The target is a bacterial HD domain-containing protein, and the sequence used here may represent a single domain of it.

Target sequence: MIPETQTQSRPLSPRFAHALTYAFHLHQHQLRKGSSVPYISHLMSVAALVLEDGGNEDAAIAALLHDAIEDQGGNATRNEIRKQFGDAVLRIVDACTESDETPKPSWKERKLRAIAQLQQAEPAIQRVILADKLHNLRCIWTDWQRQGDRVWQRFNASPADILWFYRACLDAVGDRFSSPMLIELRTLLTNLENSLDNLRGCLKSIACNVKHSEIPPSPP

The site is mostly helical, a strip of nonpolar side chains bordered by polar and charged ones. Against it sits a 65-residue minibinder.

Starting binder: SNPGEFVVDPSLSVREELEAFIEELRKRFSSMSEETYQEMKRLLDEGKFEELVRLQRSFLDKRLN

The two are predicted to dock like this:
Amino acid sequence: MIPETQTQSRPLSPRFAHALTYAFHLHQHQLRKGSSVPYISHLMSVAALVLEDGGNEDAAIAALLHDAIEDQGGNATRNEIRKQFGDAVLRIVDACTESDETPKPSWKERKLRAIAQLQQAEPAIQRVILADKLHNLRCIWTDWQRQGDRVWQRFNASPADILWFYRACLDAVGDRFSSPMLIELRTLLTNLENSLDNLRGCLKSIACNVKHSEIPPSPP
Amino acid sequence: SNPGEFVVDPSLSVREELEAFIEELRKRFSSMSEETYQEMKRLLDEGKFEELVRLQRSFLDKRLN
């Protein structure tokens, strides 16, 4: 499979610098949920992942802005993105933005819709969404190692539901394109799944040992 | 480097295995209440190992599912 190596947007233009400045202003006072880390750290990381995976400038700008509509101004921000960066960027950011329905559908319904949309999305949109997932999963893995179950407090879903969502996103994209980012995402998700399963597996082994702790009967 | 993994030591007695697992759960689940921790320790001390396993399973299911 031929990756998107035919993009000719290297190096980046001043448009990228403008987008970074705009993202900084929008998210200036925002922190990562449950931490003191500035939100721009997440946005810069996602943009870097998109670029390293072979994304073009529009995708990288969209990565910087992917939470802008949802977090920072709704339709006014949407209109400004179109005005400053164009329809291609806006289309990707819109694909990263959840619908504002009333009443709000359940967590599971929203994620099923997101998975279906991801499956049908063009590669540029898939790249940005998967880069966002990868950066978040890196953070979850690190925090699971350092904080244990406190990492799950920032979600409105169980650990099982979160892992299900990440796995479903990977399955939706499948092997449609070869990507170092997808390889890392699969590996990291497997590591996290194995870490949680390890506790259950250990308990199963201990339970078995408890049952077998009786002294065997004497032979007749 | 391996992912964070707890390893059951097959040279340990059943009591020692259960105690090690209580401490691993305490380490990994800072949300564990002092009451739950002391109940696990009580069941261990009283030799109620089947009950302790059931409590640990319920505890894990509640946190992981």
């Amino acid at each position: 499979m031929i990756p998107e190596t035919q993009t000719q947007s290297r190096p980046l233009s001043p448009r990228f610098a403008h987008a970074l400045t705009y993202a900084f202003h929008l998210h200036q006072h925002q922190l990562r949920k449950g931490s003191s880390v500035p939100y721009i750290s997440h946005l810069m990381s996602v943009a870097a992942l998109v670029l390293e995976d072979g994304g073009n400038e529009d995708a990288a700008i969209a990565a910087l802005l992917h939470d802008a509509i949802e977090d920072q101004g709704g339709n006014a921000t949407r209109n400004e993105i179109r005005k400053q960066f164009g329809d291609a960027v806006l289309r990707i950011v819109d694909a990263c933005t959840e619908s504002d329905e009333t009443p709000k559908p359940s967590w599971k319904e929203r994620k099923l819709r997101a998975i279906a949309q991801l499956q049908q999305a063009e590669p540029a949109i898939q790249r940005v969404i998967l880069a966002d997932k990868l950066h978040n999963l890196r953070c979850i893995w690190t925090d699971w190692q350092r904080q244990g179950d406190r990492v799950w407090q920032r979600f409105n879903a169980s650990p099982a539901d979160i892992l299900w969502f990440y796995r479903a996103c990977l399955d939706a994209v499948g092997d449609r394109f070869s990507s170092p980012m997808l390889i890392e995402l699969r590996t990291l998700l497997t590591n996290l799944e194995n870490s949680l399963d390890n506790l259950r597996g250990c308990l199963k082994s201990i339970a078995c040992n408890v049952k077998h702790s009786e002294i065997p009967p004497s032979p007749p | 480097s391996n992912p964070g993994e707890f390893v059951v030591d097959p040279s340990l007695s059943v009591r020692e295995e259960l105690e090690a697992f209580i401490e691993e759960l305490r380490k990994r689940f800072s949300s564990m209440s002092e009451e739950t921790y002391q109940e696990m320790k009580r069941l261990l001390d009283e030799g109620k190992f089947e009950e302790l396993v059931r409590l640990q399973r319920s505890f894990l299911d509640k946190r992981l599912n």

The binder's first and third helices cover the strip, which comprises target residues Leu199, Cys202, Leu203, Ile206, Ala207 and Val210. Its N-terminal loop meets target Asn198, the loop after helix 1 meets target Asp149 and Arg150, and its C-terminal end reaches target Ser158, Ala160 and Arg200. Throughout, residues numbered 65 or below are the binder's, and higher numbers are the target's.

All structures and binding effects described here are predicted by computation rather than measured in a laboratory. Each mutant is built on and compared with the baseline, the best design up to that point.

## Mutant 1: Q56Y/L60S

Q56Y/L60S is predicted to be strongly deleterious. In helix 3 of the starting binder, Gln56 rests on target Leu203, and Leu60 covers both Leu199 and Leu203. The mutant has no reliable bound model, so its contacts are unknown. Serine probably leaves the nonpolar surface uncovered, and tyrosine may crowd it, but the two effects cannot be separated.

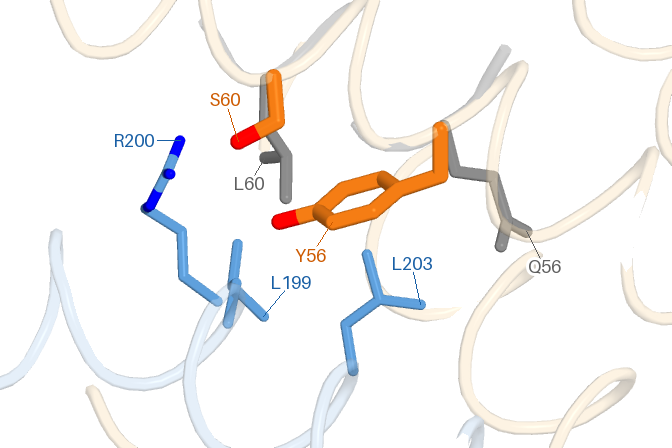
Q56Y/L60S near target Leu199, Arg200 and Leu203, with old side chains in gray, new ones in orange and target residues in blue. In every panel, a dashed line is a polar contact in that particular model; the description keeps to bonds found in a majority of the models.

## Mutant 2: E17V/L60W

With E17V/L60W, predicted affinity decreases sharply. Glu17 in helix 1 lies against target Ile206 and hydrogen-bonds to Asn209, a bond that valine's side chain cannot make. Tryptophan also needs more room than Leu60 occupies over Leu199 and Leu203. Either change could explain why the binder no longer docks convincingly.

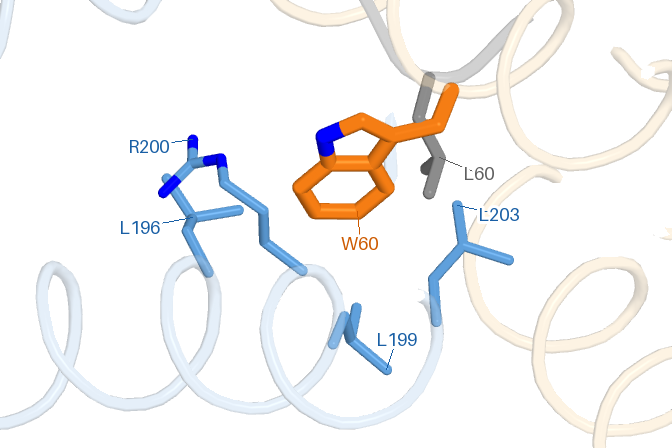
L60W beside target Leu196, Leu199, Arg200 and Leu203.

## Mutant 3: E24Y/S30D

The predicted effect of E24Y/S30D is strongly negative, and the mutant's placement is uncertain. Glu24 only grazes target Leu199, whereas Ser30 contacts Arg150 and makes a backbone hydrogen bond to Asp149. An aspartate here might be repelled by Asp149, although the accompanying tyrosine could also be responsible.

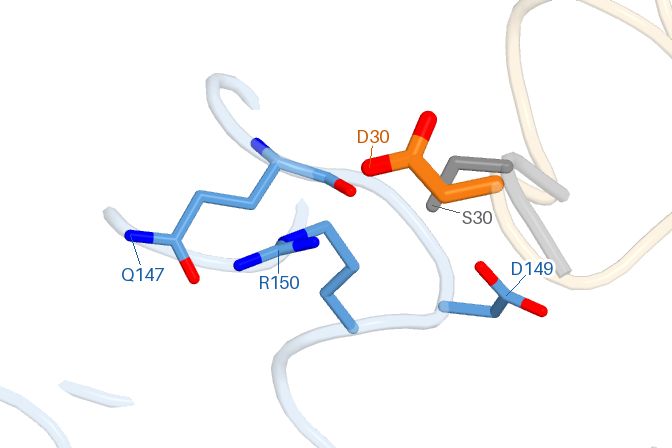
S30D laid onto the earlier design's pose, near target Gln147, Asp149 and Arg150.

## Mutant 4: F29S

F29S alone produces a large decrease in predicted affinity. Phe29 extends from the loop after helix 1 onto target Trp144, Asp149 and Leu199. With serine in its place, no dependable complex emerges. The likely reason is that a small hydroxyl side chain cannot replace a ring spanning these parts of the site.

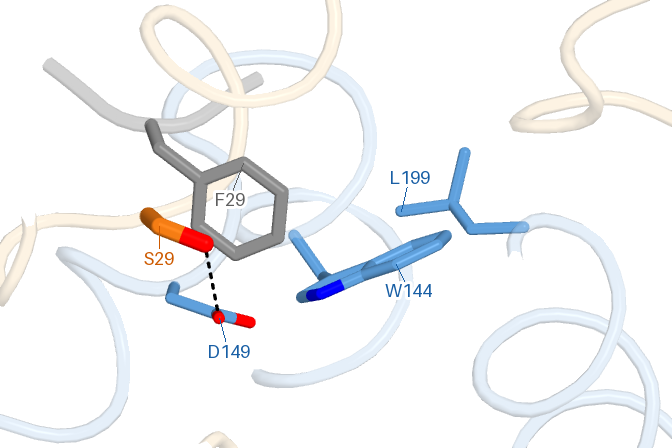
F29S with target Trp144, Asp149 and Leu199.

## Mutant 5: E5L

E5L is predicted to be beneficial and becomes the baseline. Glutamate and leucine at this N-terminal loop position both lie against target Asn198, so no new partner explains the gain. Leucine may offer similar packing without the cost of partly shielding a charge from water.

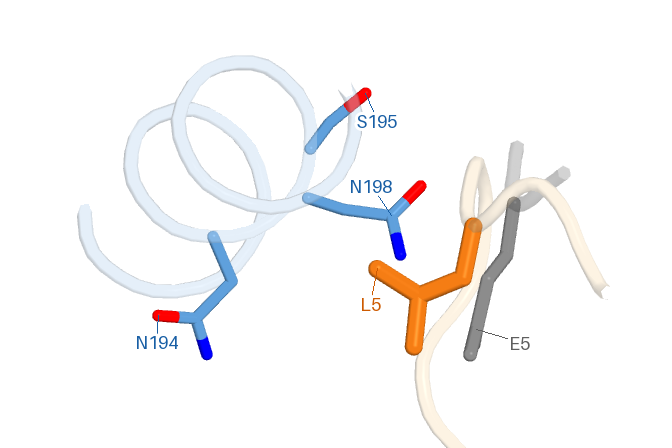
E5L near target Asn194, Ser195 and Asn198.

## Mutant 6: V14I/L18F

V14I/L18F has a strongly negative predicted effect. In helix 1, Val14 contacts target Asn209 and Val210, while Leu18 contacts Ile206. Both replacements remain hydrophobic, yet the mutant cannot be placed with confidence. Extra bulk at one or both positions may disturb the interface or the binder's own fold.

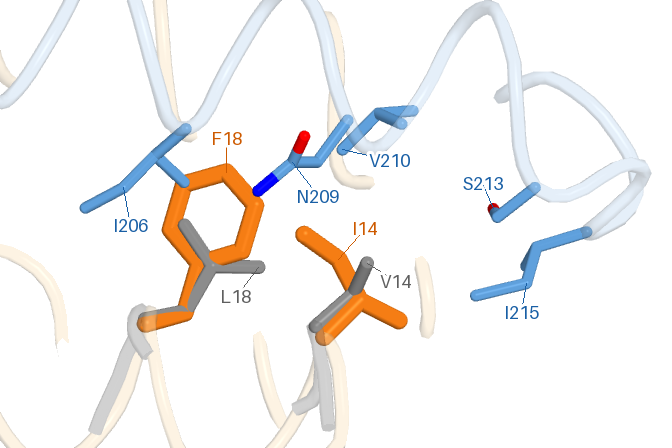
V14I/L18F near target Ile206, Asn209, Val210 and Ser213.

## Mutant 7: S1N/Q56R

Predicted affinity falls steeply with S1N/Q56R, and no trustworthy bound structure results. Ser1 has no persistent contact with the target, which makes position 56 the likelier cause. Arginine would bring a positive charge to where neutral Gln56 meets the hydrocarbon side chain of Leu203.

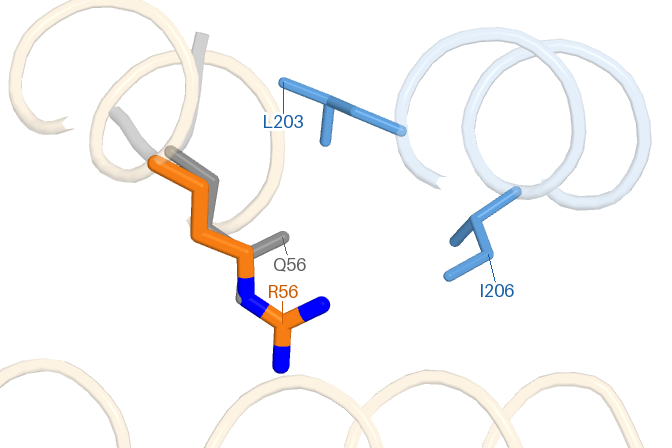
Q56R beside target Leu203 and Ile206.

## Mutant 8: L5Y/F21H

L5Y/F21H is predicted to be highly deleterious. Tyr5 keeps the contact with target Asn198. Phe21 sits centrally on Leu199, Leu203 and Ile206; histidine retains the latter two but exchanges packing on Leu199 for a hydrogen bond to its backbone. Glu17 also gains contact with Ile206. These additions probably fail to repay the burial of a polar ring, though Tyr5 may share the blame.

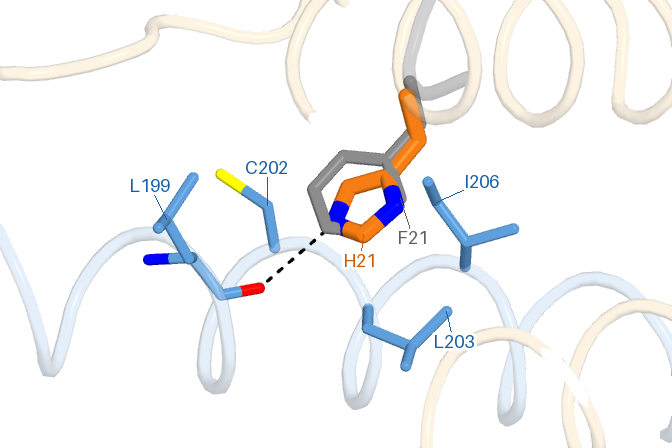
F21H among target Leu199, Cys202, Leu203 and Ile206.

## Mutant 9: F6Y/E17Q

With F6Y/E17Q, predicted affinity increases, and both substitutions join E5L in the baseline. Tyr6 preserves phenylalanine's backbone hydrogen bond to target Asn198 and its packing against Cys202. Gln17 still hydrogen-bonds to Asn209, and both it and Val8 now contact Ile206, which neither does in the preceding baseline. A neutral amide may suit the edge of the strip better than a carboxylate, but neither substitution is tested alone.

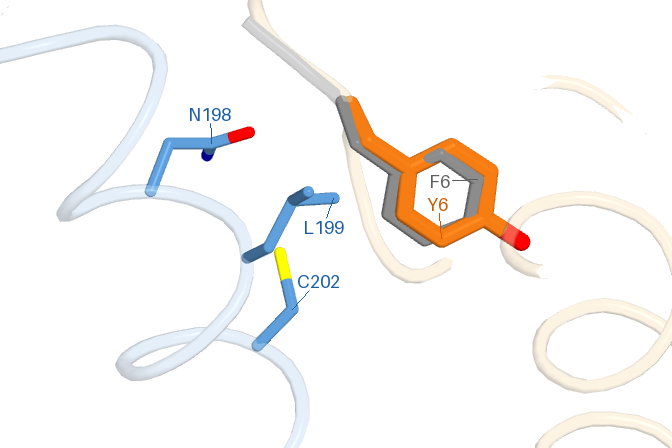
F6Y with target Asn198, Leu199 and Cys202.

## Mutant 10: S30P/Q56I

The predicted effect of S30P/Q56I is positive, so the pair is carried forward. Pro30 stays against target Arg150 but gives up serine's hydrogen bonds to Asp149 and Arg150. Ile56 replaces a polar side chain on Leu203 with a nonpolar one. Elsewhere, Phe21 gains contact with Cys202, Arg57 reaches Leu203, and Arg63 forms a salt bridge with Asp149, while Pro3 and Phe29 lose their packing on Trp141 and Trp144, respectively. A stiffer loop, a better hydrophobic match, or both may outweigh the losses.

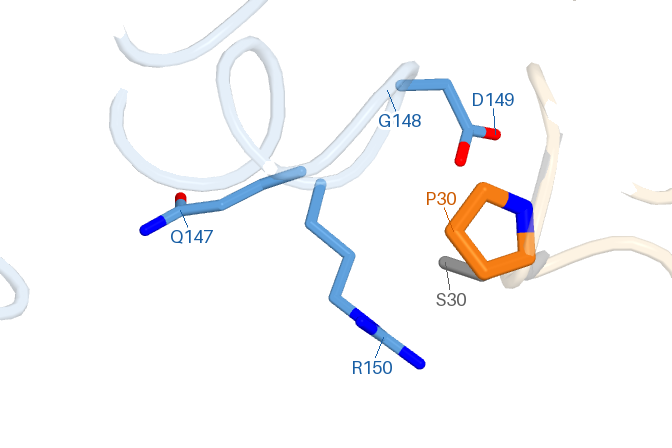
S30P near target Gln147, Gly148, Asp149 and Arg150.

## Mutant 11: R63K

R63K is predicted to be neutral, and the baseline keeps arginine. Lysine at this helix 3 position loses the salt bridge to target Asp149 and only brushes that residue and Pro159. The bridge therefore seems to contribute little, as is common for ion pairs that compete with water.

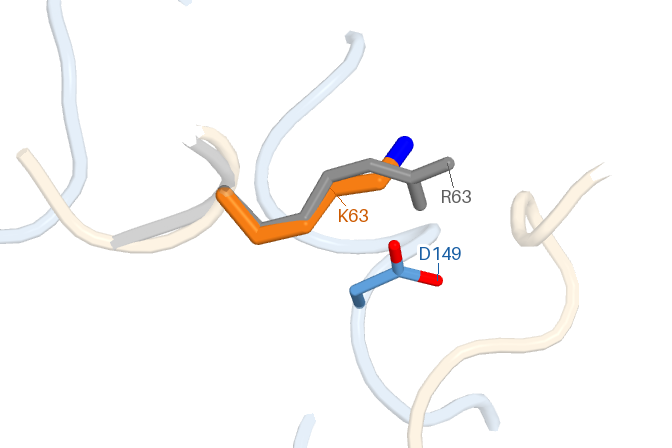
R63K beside target Asp149.

## Mutant 12: E50D/L60R

E50D/L60R greatly decreases predicted affinity, leaving the binding geometry unresolved. Glu50 lies near the like charge of target Glu214, and aspartate keeps that charge. Arginine is the more drastic change, replacing the nonpolar Leu60 over Leu199. It is the more plausible cause, although the pair does not isolate it.

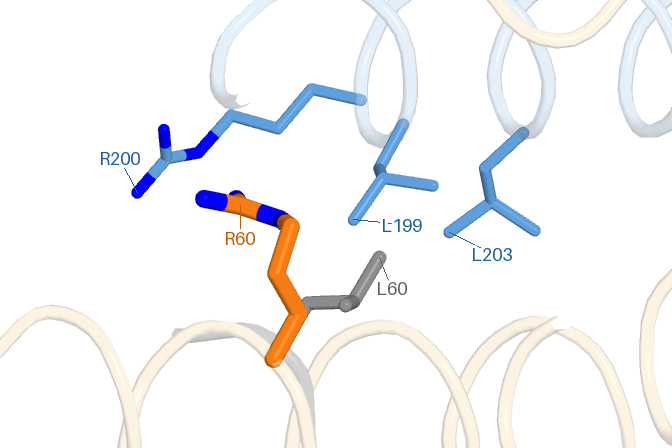
L60R laid onto the earlier design's pose, with target Leu199, Arg200 and Leu203.

## Mutant 13: P3F/I56M

P3F/I56M leaves predicted affinity about the same and is not retained. Pro3 skims target Trp141 and Gln145, whereas Phe3 settles against Gln145 and Arg146. Met56 maintains the Leu203 contact, though Arg57 loses it. Both substitutions may be tolerated, or a gain from one may cancel a loss from the other.

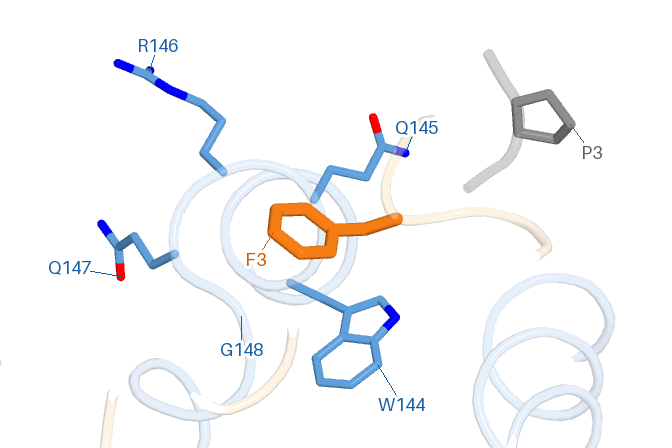
P3F with the old binder laid onto the new pose, near target Trp144, Gln145 and Arg146.

## Mutant 14: Q17L/P30M

Q17L/P30M is predicted to be deleterious. Leu17 touches target Ile206 and Asn209 but cannot supply glutamine's hydrogen bond. Met30 keeps the Arg150 contact and restores a backbone hydrogen bond to Asp149. Meanwhile, Val8 leaves Ile206 and Arg63 loses its salt bridge. Since R63K suggests that the bridge is dispensable, the missing Asn209 bond, reduced packing or a looser loop are better candidates.

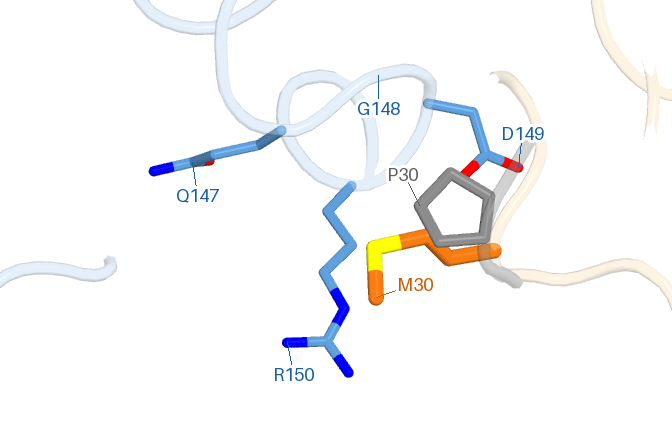
P30M near target Gln147, Gly148, Asp149 and Arg150.

## Mutant 15: F49Y

For F49Y, the predicted effect is neutral, and Phe49 stays. Either ring reaches from helix 3 to target Val210. The added hydroxyl finds no bonding partner on the target and apparently does not obstruct the packing.

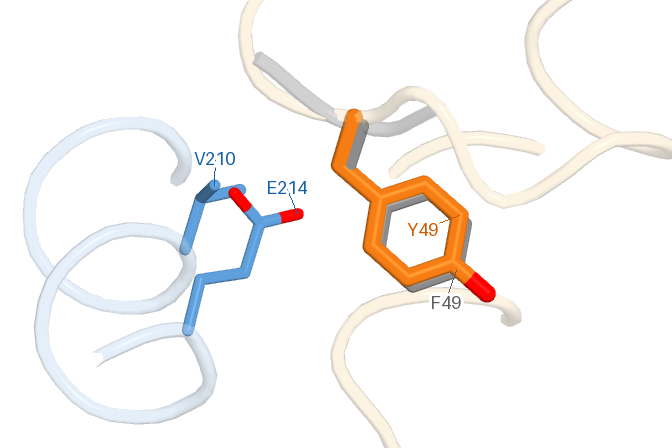
F49Y beside target Val210 and Glu214.

## Mutant 16: P30R/R63E

A large decrease in predicted affinity follows P30R/R63E. Position 30 leaves target Arg150 to pack against and hydrogen-bond with Gln153, while Glu63 loses the salt bridge and scarcely reaches Pro159. Arg28 gains a salt bridge to Asp149 and Leu5 meets Trp144, but the hydrogen bonds from Ser31 and the Arg28 backbone to Asp149 disappear. Losing this network probably matters most. Repulsion between Arg30 and Arg150, or between Glu63 and Asp149, could drive the rearrangement.

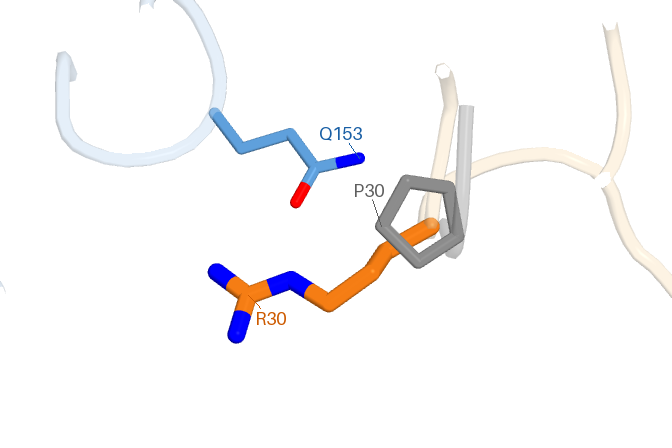
P30R with the old binder laid onto the new pose, beside target Gln153.

## Mutant 17: P3Y/V14Q

Predicted affinity is essentially unchanged by P3Y/V14Q, so the baseline stands. Unlike the lightly engaged proline, Tyr3 lies against target Gln145 and Arg146 and makes a backbone hydrogen bond to Ser195. Gln14 keeps valine's contacts with Asn209 and Val210 and adds a hydrogen bond to the Ile206 backbone. These peripheral bonds may merely replace bonds to water.

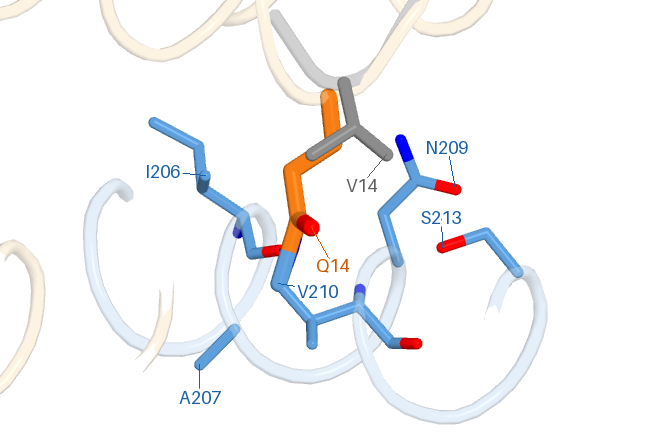
V14Q near target Ile206, Ala207, Asn209 and Val210.

## Mutant 18: N2E/L60W

N2E/L60W has a negative predicted effect. Neither residue at position 2 engages the target consistently. Trp60 retains target Leu199 and adds Arg200, but Leu64 shifts from Arg200 to Pro159 and Leu196, Phe29 loses Leu199, and Arg57 loses Leu203. The large indole appears to make room for itself at the expense of its neighbours' packing, though an effect of Glu2 is not excluded.

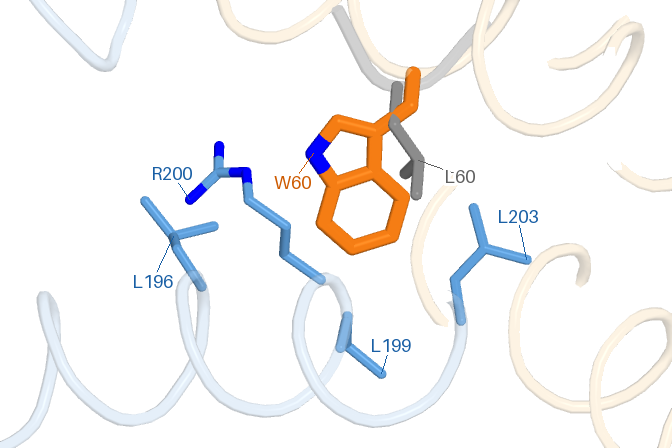
L60W among target Leu196, Leu199, Arg200 and Leu203.

## The resulting binder

The best design overall is mutant 10, which carries E5L/F6Y/E17Q/S30P/Q56I. Its predicted binding is far better than that of the starting design, and its interface is modelled with confidence.

Final binder: SNPGLYVVDPSLSVREQLEAFIEELRKRFPSMSEETYQEMKRLLDEGKFEELVRLIRSFLDKRLN

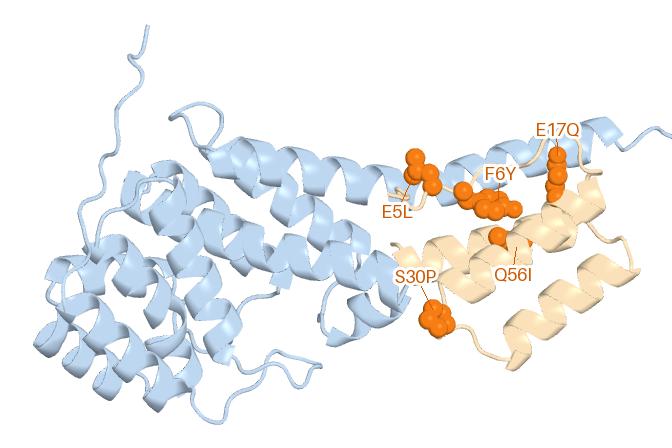
The whole final complex, with the target in pale blue, the binder in pale orange and the side chains that differ from the start as orange spheres.

## What the target wants from a binder

The predictions favor closely fitted hydrophobic side chains along the target's strip from Leu199 to Val210. Binder Phe21 occupies the centre, and Phe29 and Leu60 cover Leu199, with the clearest evidence for Phe29 because it is tested alone. Val8, Val14, Leu18, Phe49 and Val53 extend this surface. Position 56, over Leu203, suits isoleucine or methionine, and position 49 accepts phenylalanine or tyrosine.

At the borders, the favored designs carry uncharged residues: Leu5 against target Asn198, Tyr6 against Cys202, and Gln17, which combines packing on Ile206 with a hydrogen bond to Asn209. They also preserve the hydrogen bonds from Arg28 and Ser31 to Asp149, with proline at position 30, and the C-terminal bonds from Leu64 and Asn65 to Ala160, Ser158 and Arg200. Extra contacts at positions 3 and 14 bring no evident predicted gain, and the Arg63 salt bridge appears optional.

The predictions argue against a small polar residue at position 29. With less certainty, because the evidence comes from paired substitutions, they also disfavor a polar ring at 21, a charge at 30, arginine or tyrosine at 56, a purely nonpolar side chain at 17, added bulk at 14 and 18 together, and a small polar, charged or much larger replacement for Leu60.